Designing an antibody Fv against acyl carrier protein

The target is acyl carrier protein, a small protein that shuttles growing acyl chains between enzymes.

Target sequence: MPPPSPGPATAAATHRKEPDVTGDLTRILTDDLKLPADRLTDDASLDDAGFDSLAVVELSVLLTDRYGIDISDSDIWDAATLGQLDLLIITRRSGR

Starting antibody Fv: VH: EVKLQESGGGLVQPGGSLKLSCATSGFTFSSYEMYWVRQTPEKRLEWVAYIGRAGGYAYYPDTVKGRFTISRDNAKNTLYLQMSRLKSEDTAMYYCARGLKRGALGYWGQGTTVTVSS VL: DIVLTQSPSSLSASLGDTITITCHASQNIYYFLSWYQQKPGNIPKLLIYKASNLHTGVPSRFSGSGSGTGFTLTISSLQPEDIATYYCQQDLRKPATFGGGTKLEIK

Folding the sequences together gives this model.
């Protein structure tokens, strides 16, 4: 039973917990791409999180095929941090 | 005017240790992942170590894993390679290298020679 | 590890010739292939990245092509300063392996 109480006003606390890299991205990176979980923080750069070119290509393909998100390997590499990558994915997923 | 300058090479007996340094200038060191590449006497090029821009992730091929440690000091703009349990197969010219964007090694130092010989 | 196999291991050609060097990857590396030139006594120098992009300052007589598992470096209008060993390198996945090199001599 989700719904969510509260969204915007204050509590600021209830609109889906916008902390670090989201659980969906974290799971993709660890389970599908086999990246080490202990380096997956919002402030980490992709290279410090263990990405290589293969990981970027596979992520691009996976996001496109599994989630229908239009995102290229170039778009992914341009994200300076995992937090920015997560925001990019969220933005492209919603069409904003 | 990117500059990379290796130092610390020399002659060492098998089983010995050496620490190489690479002083860098002409670019924002903390913004780039860095590499060590060696060239054997047979002129083969071998990638031997990688480190992410903040030093949060390092990678080694199996031939040196467990014996070599790459590190960086971003405040001093310096890259390091600690080599332990050296073998004759480790004899090579060791280069410090910086990539362009991803993976392509656009800038190389002059190298420092490591000779492992009894 | 991804193995890169260069052909030929050496070749001789005349000034003005056009030559090709090939690099074969043991698995699909898409376009993640670079070419390097090492002149005698010198350090390696990047020529081409992402299979076909010339690095800054590289003469246009150098070109690269290919994707997947087969890649080619072409040098047209050979000059005396092109005497070198040429290496390919993949950067799709770690370790970022190199080819064995191709030694070019000019006669």
């Amino acid at each position: 039973m989700p719904p969510p109480s509260p969204g915007p006003a204050t509590a600021a606390a209830t609109h889906r917990k916008e902390p670090d890299v989201t659980g969906d991205l974290t799971r993709i990176l660890t389970d599908d791409l086999k990246l080490p979980a202990d380096r997956l923080t919002d402030d980490a750069s992709l290279d410090d999180a263990g990405f290589d070119s293969l990981a970027v290509v596979e992520l691009s393909v996976l996001l496109t095929d599994r989630y229908g998100i239009d995102i290229s390997d170039s778009d992914i590499w341009d994200a300076a941090t995992l937090g920015q990558l997560d925001l990019l994915i969220i933005t492209r997923r919603s069409g904003r | 005017e990117v500059k990379l300058q290796e130092s610390g090479g020399g002659l060492v007996q098998p089983g010995g240790s050496l620490k190489l340094s690479c002083a860098t200038s002409g670019f924002t060191f903390s913004s780039y992942e860095m590499y060590w590449v060696r060239q054997t006497p047979e002129k083969r090029l071998e990638w031997v170590a990688y480190i992410g821009r903040a030093g949060g992730y390092a990678y080694y091929p199996d031939t040196v894993k467990g014996r070599f440690t790459i590190s960086r000091d971003n405040a001093k703009n310096t890259l390091y390679l600690q080599m332990s349990r050296l073998k004759s197969e480790d004899t090579a010219m060791y280069y410090c290298a910086r990539g362009l964007k991803r993976g392509a090694l656009g800038y190389w130092g002059q190298g420092t020679t490591v000779t492992v010989s009894s | 590890d991804i193995v890169l196999t260069q052909s030929p291991s050496s070749l001789s050609a005349s000034l003005g010739d056009t030559i090709t060097i090939t690099c074969h990857a043991s698995q699909n590396i898409y376009y993640f292939l670079s070419w390097y030139q090492q002149k005698p006594g010198n350090i390696p120098k990047l020529l081409i990245y992402k299979a076909s992009n010339l690095h800054t300052g590289v003469p246009s007589r150098f070109s690269g092509s290919g994707s997947g598992t087969g890649f080619t470096l072409t040098i047209s209008s050979l000059q005396p300063e092109d005497i070198a060993t040429y290496y390919c390198q993949q950067d799709l996945r770690k370790p970022a392996t190199f080819g064995g090199g191709t030694k070019l001599e000019i006669k």

The site is rich in aspartate. The target's helices supply Asp47, Asp48, Ser53, Leu54, Val57, Asp73, Trp77 and Asp78, and its loops add Arg39, Ser45, Gly50, Phe51 and Asp52. Binder residues carry HC for the heavy chain or LC for the light chain, and residues without either label belong to the target. Numbering runs sequentially along each chain, with no antibody scheme. All structures here are computed, so read every effect on binding as a prediction rather than a measurement.

Each trial mutates the working design, meaning the best one so far, initially the starting Fv.

1. Which word suits the predicted binding of the LC p.Tyr30Arg variant: stronger or weaker? Result: Much weaker. In CDR-L1, LC Tyr30 rests against Val57, whereas the arginine variant cannot be placed reliably on the target. A flexible, charged side chain is probably a poor substitute for a ring beside this nonpolar residue, even on an acidic target.

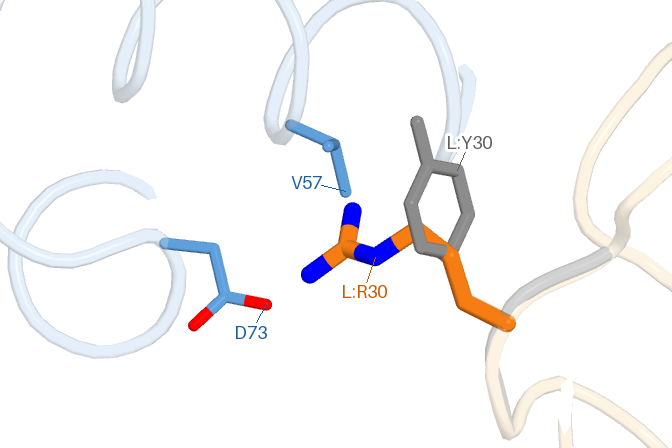
LC p.Tyr30Arg is overlaid on the earlier pose near Val57 and Asp73, with the old side chain gray, the new one orange and target residues blue. These views use one predicted model apiece and draw its polar contacts as dashes; some don't hold up in repeat predictions, and the text doesn't count them.

2. In predicted binding, is HC p.Gly56Glu an improvement or a regression from the working design? Result: A regression. HC Gly56 in CDR-H2 uses its backbone to hydrogen-bond with Arg39 and Asp48. The variant gives no dependable model, but a side chain here may disturb the loop's shape, and glutamate also brings negative charge toward Asp48.

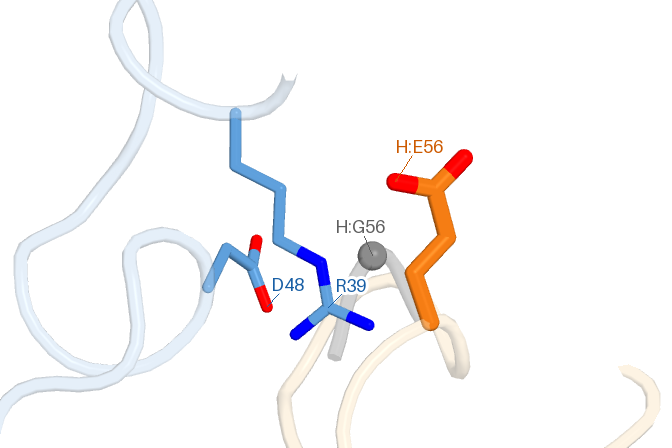
HC p.Gly56Glu is shown with Arg39 and Asp48.

3. What does HC p.Arg102Glu do to the binder's predicted affinity? Result: It raises it, and the mutation joins the working design. In CDR-H3, HC Arg102 lies against Trp77 and hydrogen-bonds to its backbone. Glutamate keeps the packing and loses the bond, while neighboring HC Lys101 gains a salt bridge to Asp78. The benefit may therefore be indirect, with the lysine now better placed to reach an acidic partner.

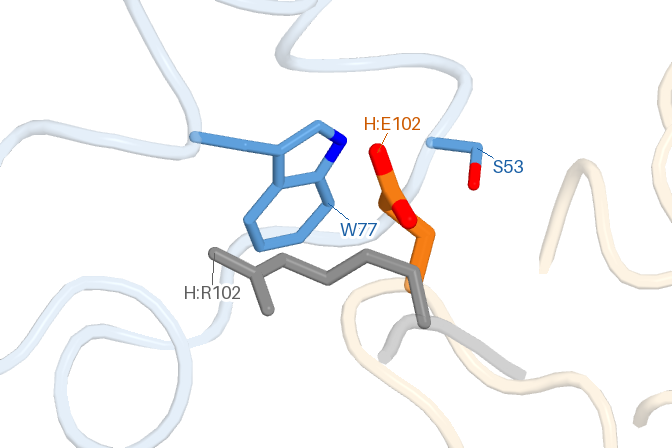
HC p.Arg102Glu is shown with Ser53 and Trp77.

4. Is modeled binding stronger or weaker with HC p.Glu33Asp, HC p.Tyr50Phe, HC p.Ala54Gly and LC p.Tyr31Phe together? Result: Much weaker. Beforehand, HC Glu33 sits against Asp47, HC Tyr50 grazes it, the HC Ala54 backbone bonds to Asp48, and LC Tyr31 hydrogen-bonds to Asp73. No trustworthy complex emerges afterward. Losing the LC Tyr31 hydroxyl or loosening CDR-H2 with glycine could matter, but these conservative mutations cannot be judged separately.

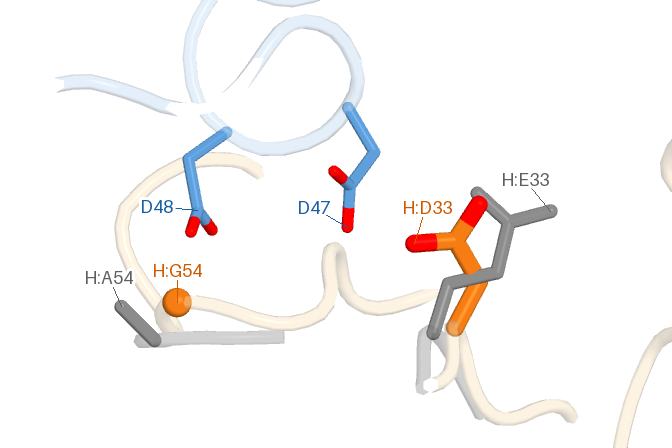
HC p.Glu33Asp and HC p.Ala54Gly are overlaid on the earlier pose near Asp47 and Asp48.

5. Do HC p.Tyr50Asn, HC p.Tyr57Phe, LC p.Phe32Leu and LC p.Leu92Met amount to an improvement or a regression in computed binding? Result: A large regression. HC Tyr50 only brushes Asp47, but HC Tyr57 covers Pro36, Arg39, Asp48 and Gly50. LC Phe32 meets Ser53 and Val57, and LC Leu92 holds Ser53 and Leu54 through packing and backbone bonds. The variant's placement is uncertain; reshaping several packing surfaces at once plausibly spoils the fit.

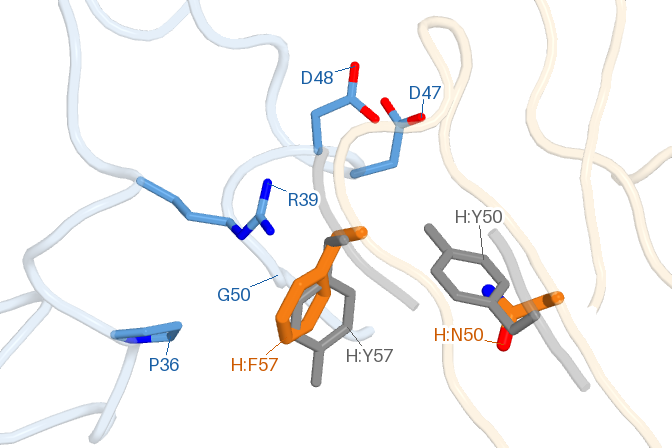
HC p.Tyr57Phe and HC p.Tyr50Asn are shown with Pro36, Arg39, Asp47, Asp48 and Gly50.

6. What does HC p.Glu33Pro do to the expected affinity? Result: It raises it, and the mutation is kept. HC Glu33 in CDR-H1 presses against Asp47, putting negative charges close together. Proline preserves the packing without the charge, so relief of repulsion is a likely explanation. HC Lys101 also picks up a hydrogen bond to Ser74.

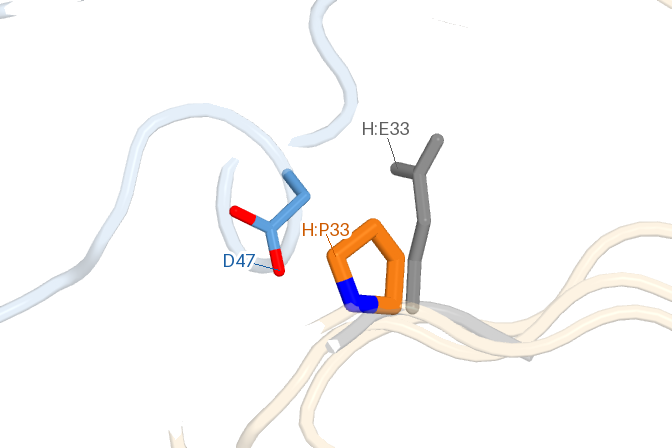
HC p.Glu33Pro is shown with Asp47.

7. With HC p.Tyr57His, HC p.Glu102Ile, LC p.Tyr30Met and LC p.Lys94Thr, is predicted binding stronger or weaker? Result: Much weaker. HC His57 loses the tyrosine's contact with Gly50 but adds hydrogen bonds to Arg39 and Asp48. HC Ile102 still meets Trp77, and LC Met30 still meets Val57. LC Thr94 gives up the lysine's bond to the Phe51 backbone and merely skims Asp52. The losses around Gly50 and Phe51 may contribute, though the contacts do not fully explain so large a drop.

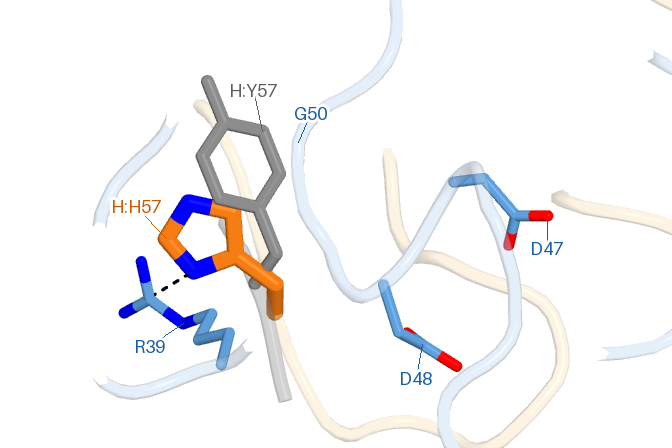
HC p.Tyr57His is shown with Arg39, Asp47, Asp48 and Gly50.

8. Is the combination of HC p.Arg53Ser, HC p.Gly56Arg, HC p.Glu102Gln and LC p.Lys94Pro an improvement or a regression in modeled binding? Result: A large regression. HC Arg53 normally lies against Ser45 and forms a salt bridge with Asp47, which serine cannot do. Proline likewise cannot replace the LC Lys94 bond to Phe51. The HC Gly56 backbone bonds and HC Glu102 packing on Trp77 are also at stake, but the variant has no reliable pose and no single mutation can be blamed.

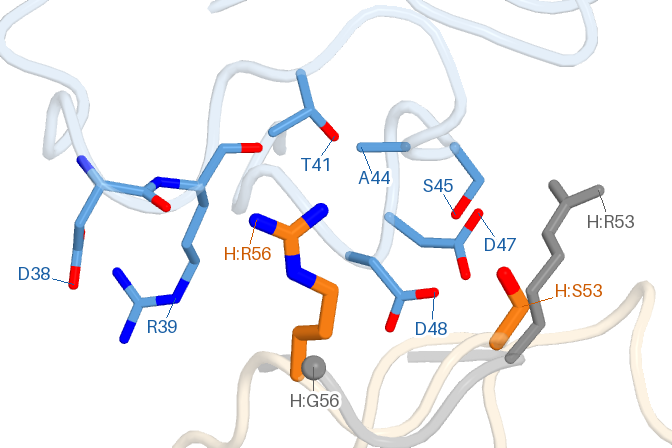
HC p.Arg53Ser and HC p.Gly56Arg are overlaid on the earlier pose near Arg39, Ser45, Asp47 and Asp48.

9. What do HC p.Pro33Leu, HC p.Glu102Asp, LC p.Phe32Ser and LC p.Leu92Asp do to computed affinity? Result: They lower it sharply. All the original residues provide packing: HC Pro33 on Asp47, HC Glu102 on Trp77, and the LC pair across Ser53, Leu54 and Val57. The new contacts are unresolved. One possible cause is that serine and aspartate offer little nonpolar surface to Leu54 and Val57.

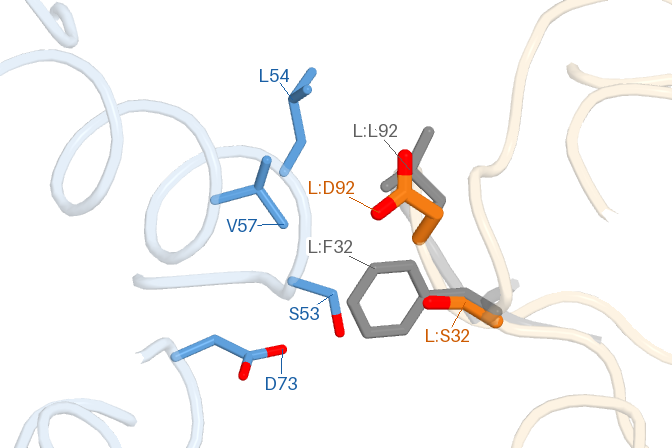
LC p.Leu92Asp and LC p.Phe32Ser are overlaid on the earlier pose near Ser53, Leu54, Val57 and Asp73.

10. Which describes the predicted binding of LC p.Leu92Trp: stronger or weaker? Result: Weaker. LC Leu92 in CDR-L3 nestles against Ser53 and Leu54 and makes backbone-to-backbone hydrogen bonds with both. Tryptophan extends the packing to Val57 but loses the bond to Ser53. Its bulk may shift the backbone, costing more than the added contact returns.

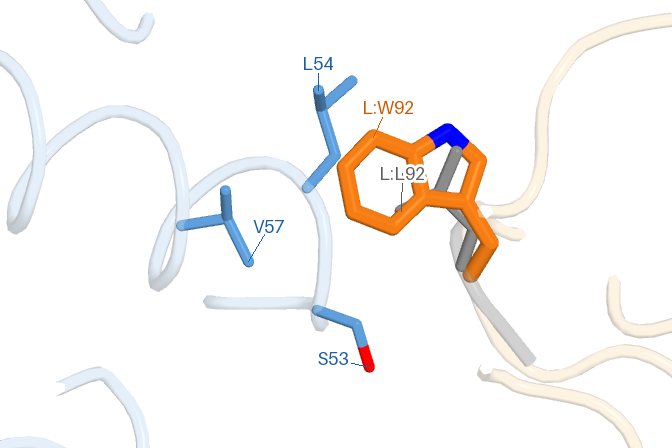
LC p.Leu92Trp is shown with Ser53, Leu54 and Val57.

11. For expected binding, is LC p.Phe32Tyr an improvement or a regression? Result: Neither; it performs on par, and the working design stays as it is. This CDR-L1 ring still lies against Ser53 and Val57, and its new hydroxyl bonds to Asp73. Meanwhile HC Lys101 loses its bond to Ser74, so the gain and loss may cancel.

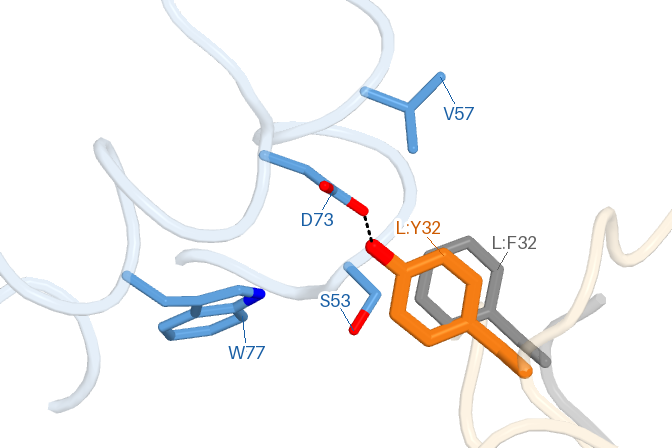
LC p.Phe32Tyr is shown with Ser53, Val57, Asp73 and Trp77.

12. What does HC p.Gly52Tyr do to predicted affinity? Result: It lowers it greatly. HC Gly52 makes only glancing contact with Asp47 and Asp48, yet the tyrosine variant finds no convincing binding position. There is probably no room for a ring where CDR-H2 approaches the target. Sparse contact at a glycine need not mean space to fill.

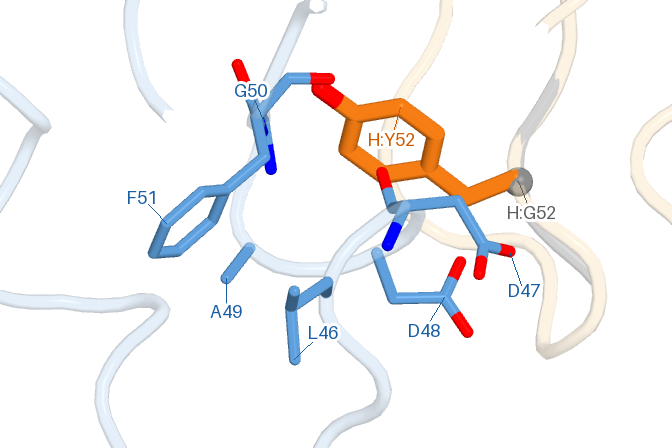
HC p.Gly52Tyr is overlaid on the earlier pose near the target stretch from Leu46 to Phe51.

13. Is computed binding stronger or weaker with HC p.Pro33Tyr, HC p.Gly56Tyr, HC p.Lys101Asn and LC p.Arg93His? Result: Much weaker. In the working design, HC Pro33 meets Asp47, HC Gly56 bonds to Arg39 and Asp48, HC Lys101 engages Ser74 and Asp78, and LC Arg93 leans on Leu54. The variant's geometry is too uncertain to read. Asparagine cannot keep the Asp78 salt bridge and the tyrosines may crowd the interface, but their separate effects are unknown.

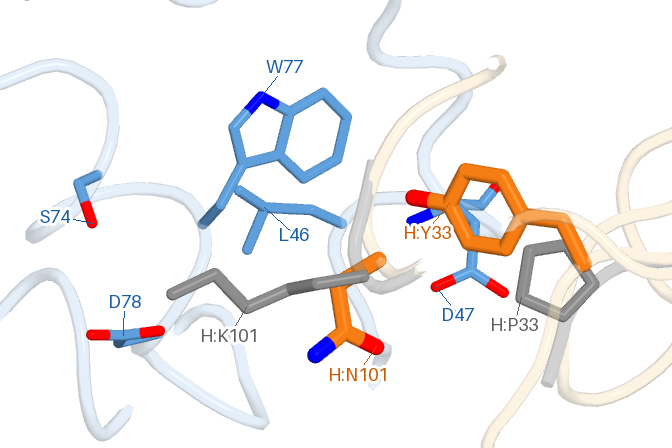
HC p.Pro33Tyr and HC p.Lys101Asn are overlaid on the earlier pose near Asp47, Ser74, Trp77 and Asp78.

14. Are LC p.Phe32Tyr, LC p.His55Phe, LC p.Lys94Arg and LC p.Ala96Gly together an improvement or a regression in predicted binding? Result: An improvement, and all four enter the working design. LC Tyr32 keeps the ring's packing and again bonds to Asp73. Where LC Lys94 bonds to the Phe51 backbone, the broader tip of arginine reaches the Gly50 backbone too, and the residue rests against Asp52. LC positions 55 and 96 have no lasting target contact before or after, and HC Glu102 loses its packing on Trp77. Since LC p.Phe32Tyr alone is neutral, the arginine is a plausible contributor, though no trial isolates it.

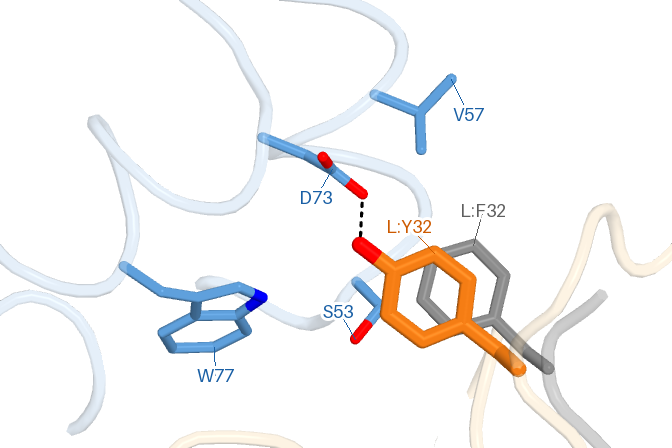
LC p.Phe32Tyr appears beside Ser53, Val57, Asp73 and Trp77.

15. What do HC p.Tyr50Arg, HC p.Gly52Glu, LC p.Asp91Tyr and LC p.Leu92Met do to modeled affinity? Result: They lower it steeply. HC Tyr50 lightly contacts Asp47 and Phe51, HC Gly52 sits by Asp47 and Asp48, and the backbones of LC Asp91 and LC Leu92 bond to Ser53. No credible pose remains after mutation. Glutamate may bring crowding and repulsion beside the aspartates, and CDR-L3 may be distorted, but the causes cannot be separated.

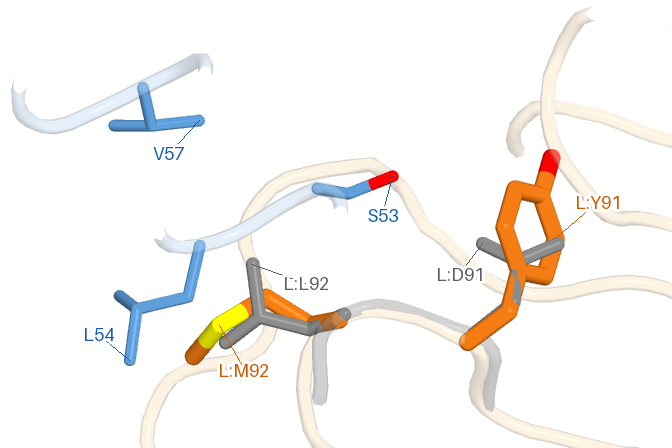
LC p.Leu92Met and LC p.Asp91Tyr are overlaid on the earlier pose near Ser53, Leu54 and Val57.

The best design overall comes from trial 14. It carries HC p.Glu33Pro, HC p.Arg102Glu, LC p.Phe32Tyr, LC p.His55Phe, LC p.Lys94Arg and LC p.Ala96Gly. Its interface is modeled with confidence, and it is predicted to bind far better than the starting Fv.

Final sequence: VH: EVKLQESGGGLVQPGGSLKLSCATSGFTFSSYPMYWVRQTPEKRLEWVAYIGRAGGYAYYPDTVKGRFTISRDNAKNTLYLQMSRLKSEDTAMYYCARGLKEGALGYWGQGTTVTVSS VL: DIVLTQSPSSLSASLGDTITITCHASQNIYYYLSWYQQKPGNIPKLLIYKASNLFTGVPSRFSGSGSGTGFTLTISSLQPEDIATYYCQQDLRRPGTFGGGTKLEIK

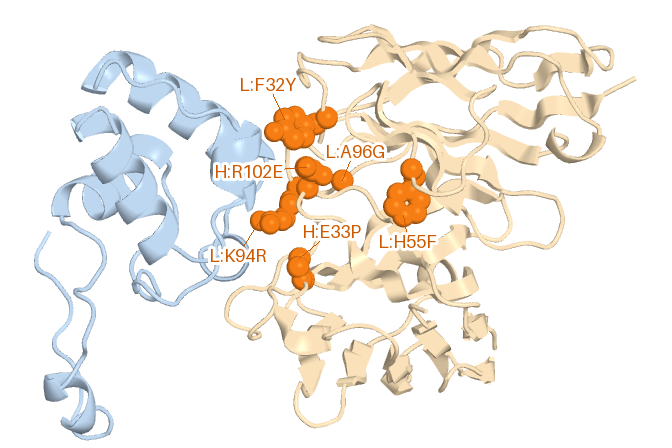
The whole final complex shows the target in pale blue, the binder in pale orange and side chains that differ from the start as orange spheres.

Around Asp47 and Asp48, the predictions favor a close-fitting CDR-H2, with a salt bridge from HC Arg53, backbone hydrogen bonds from HC positions 53 to 56, glycine at HC positions 52 and 56, and packing from HC Tyr57. Compact, uncharged proline is preferred to glutamate at HC position 33. In CDR-H3, glutamate is preferred to arginine at HC position 102, alongside HC Lys101 paired with Asp78.

Across Ser53, Leu54 and Val57, the favored design uses aromatic rings at LC positions 30 and 32, leucine at LC position 92, and backbone bonds from CDR-L3. Tyrosines at LC positions 31 and 32 reach Asp73, while a long hydrogen-bond donor at LC position 94 reaches Gly50 and Phe51. The predictions argue against enlarging HC Gly52 or HC Gly56, placing acids beside Asp47 and Asp48, trading the LC Tyr30 ring for a charge, or adding bulk at the expense of a backbone bond.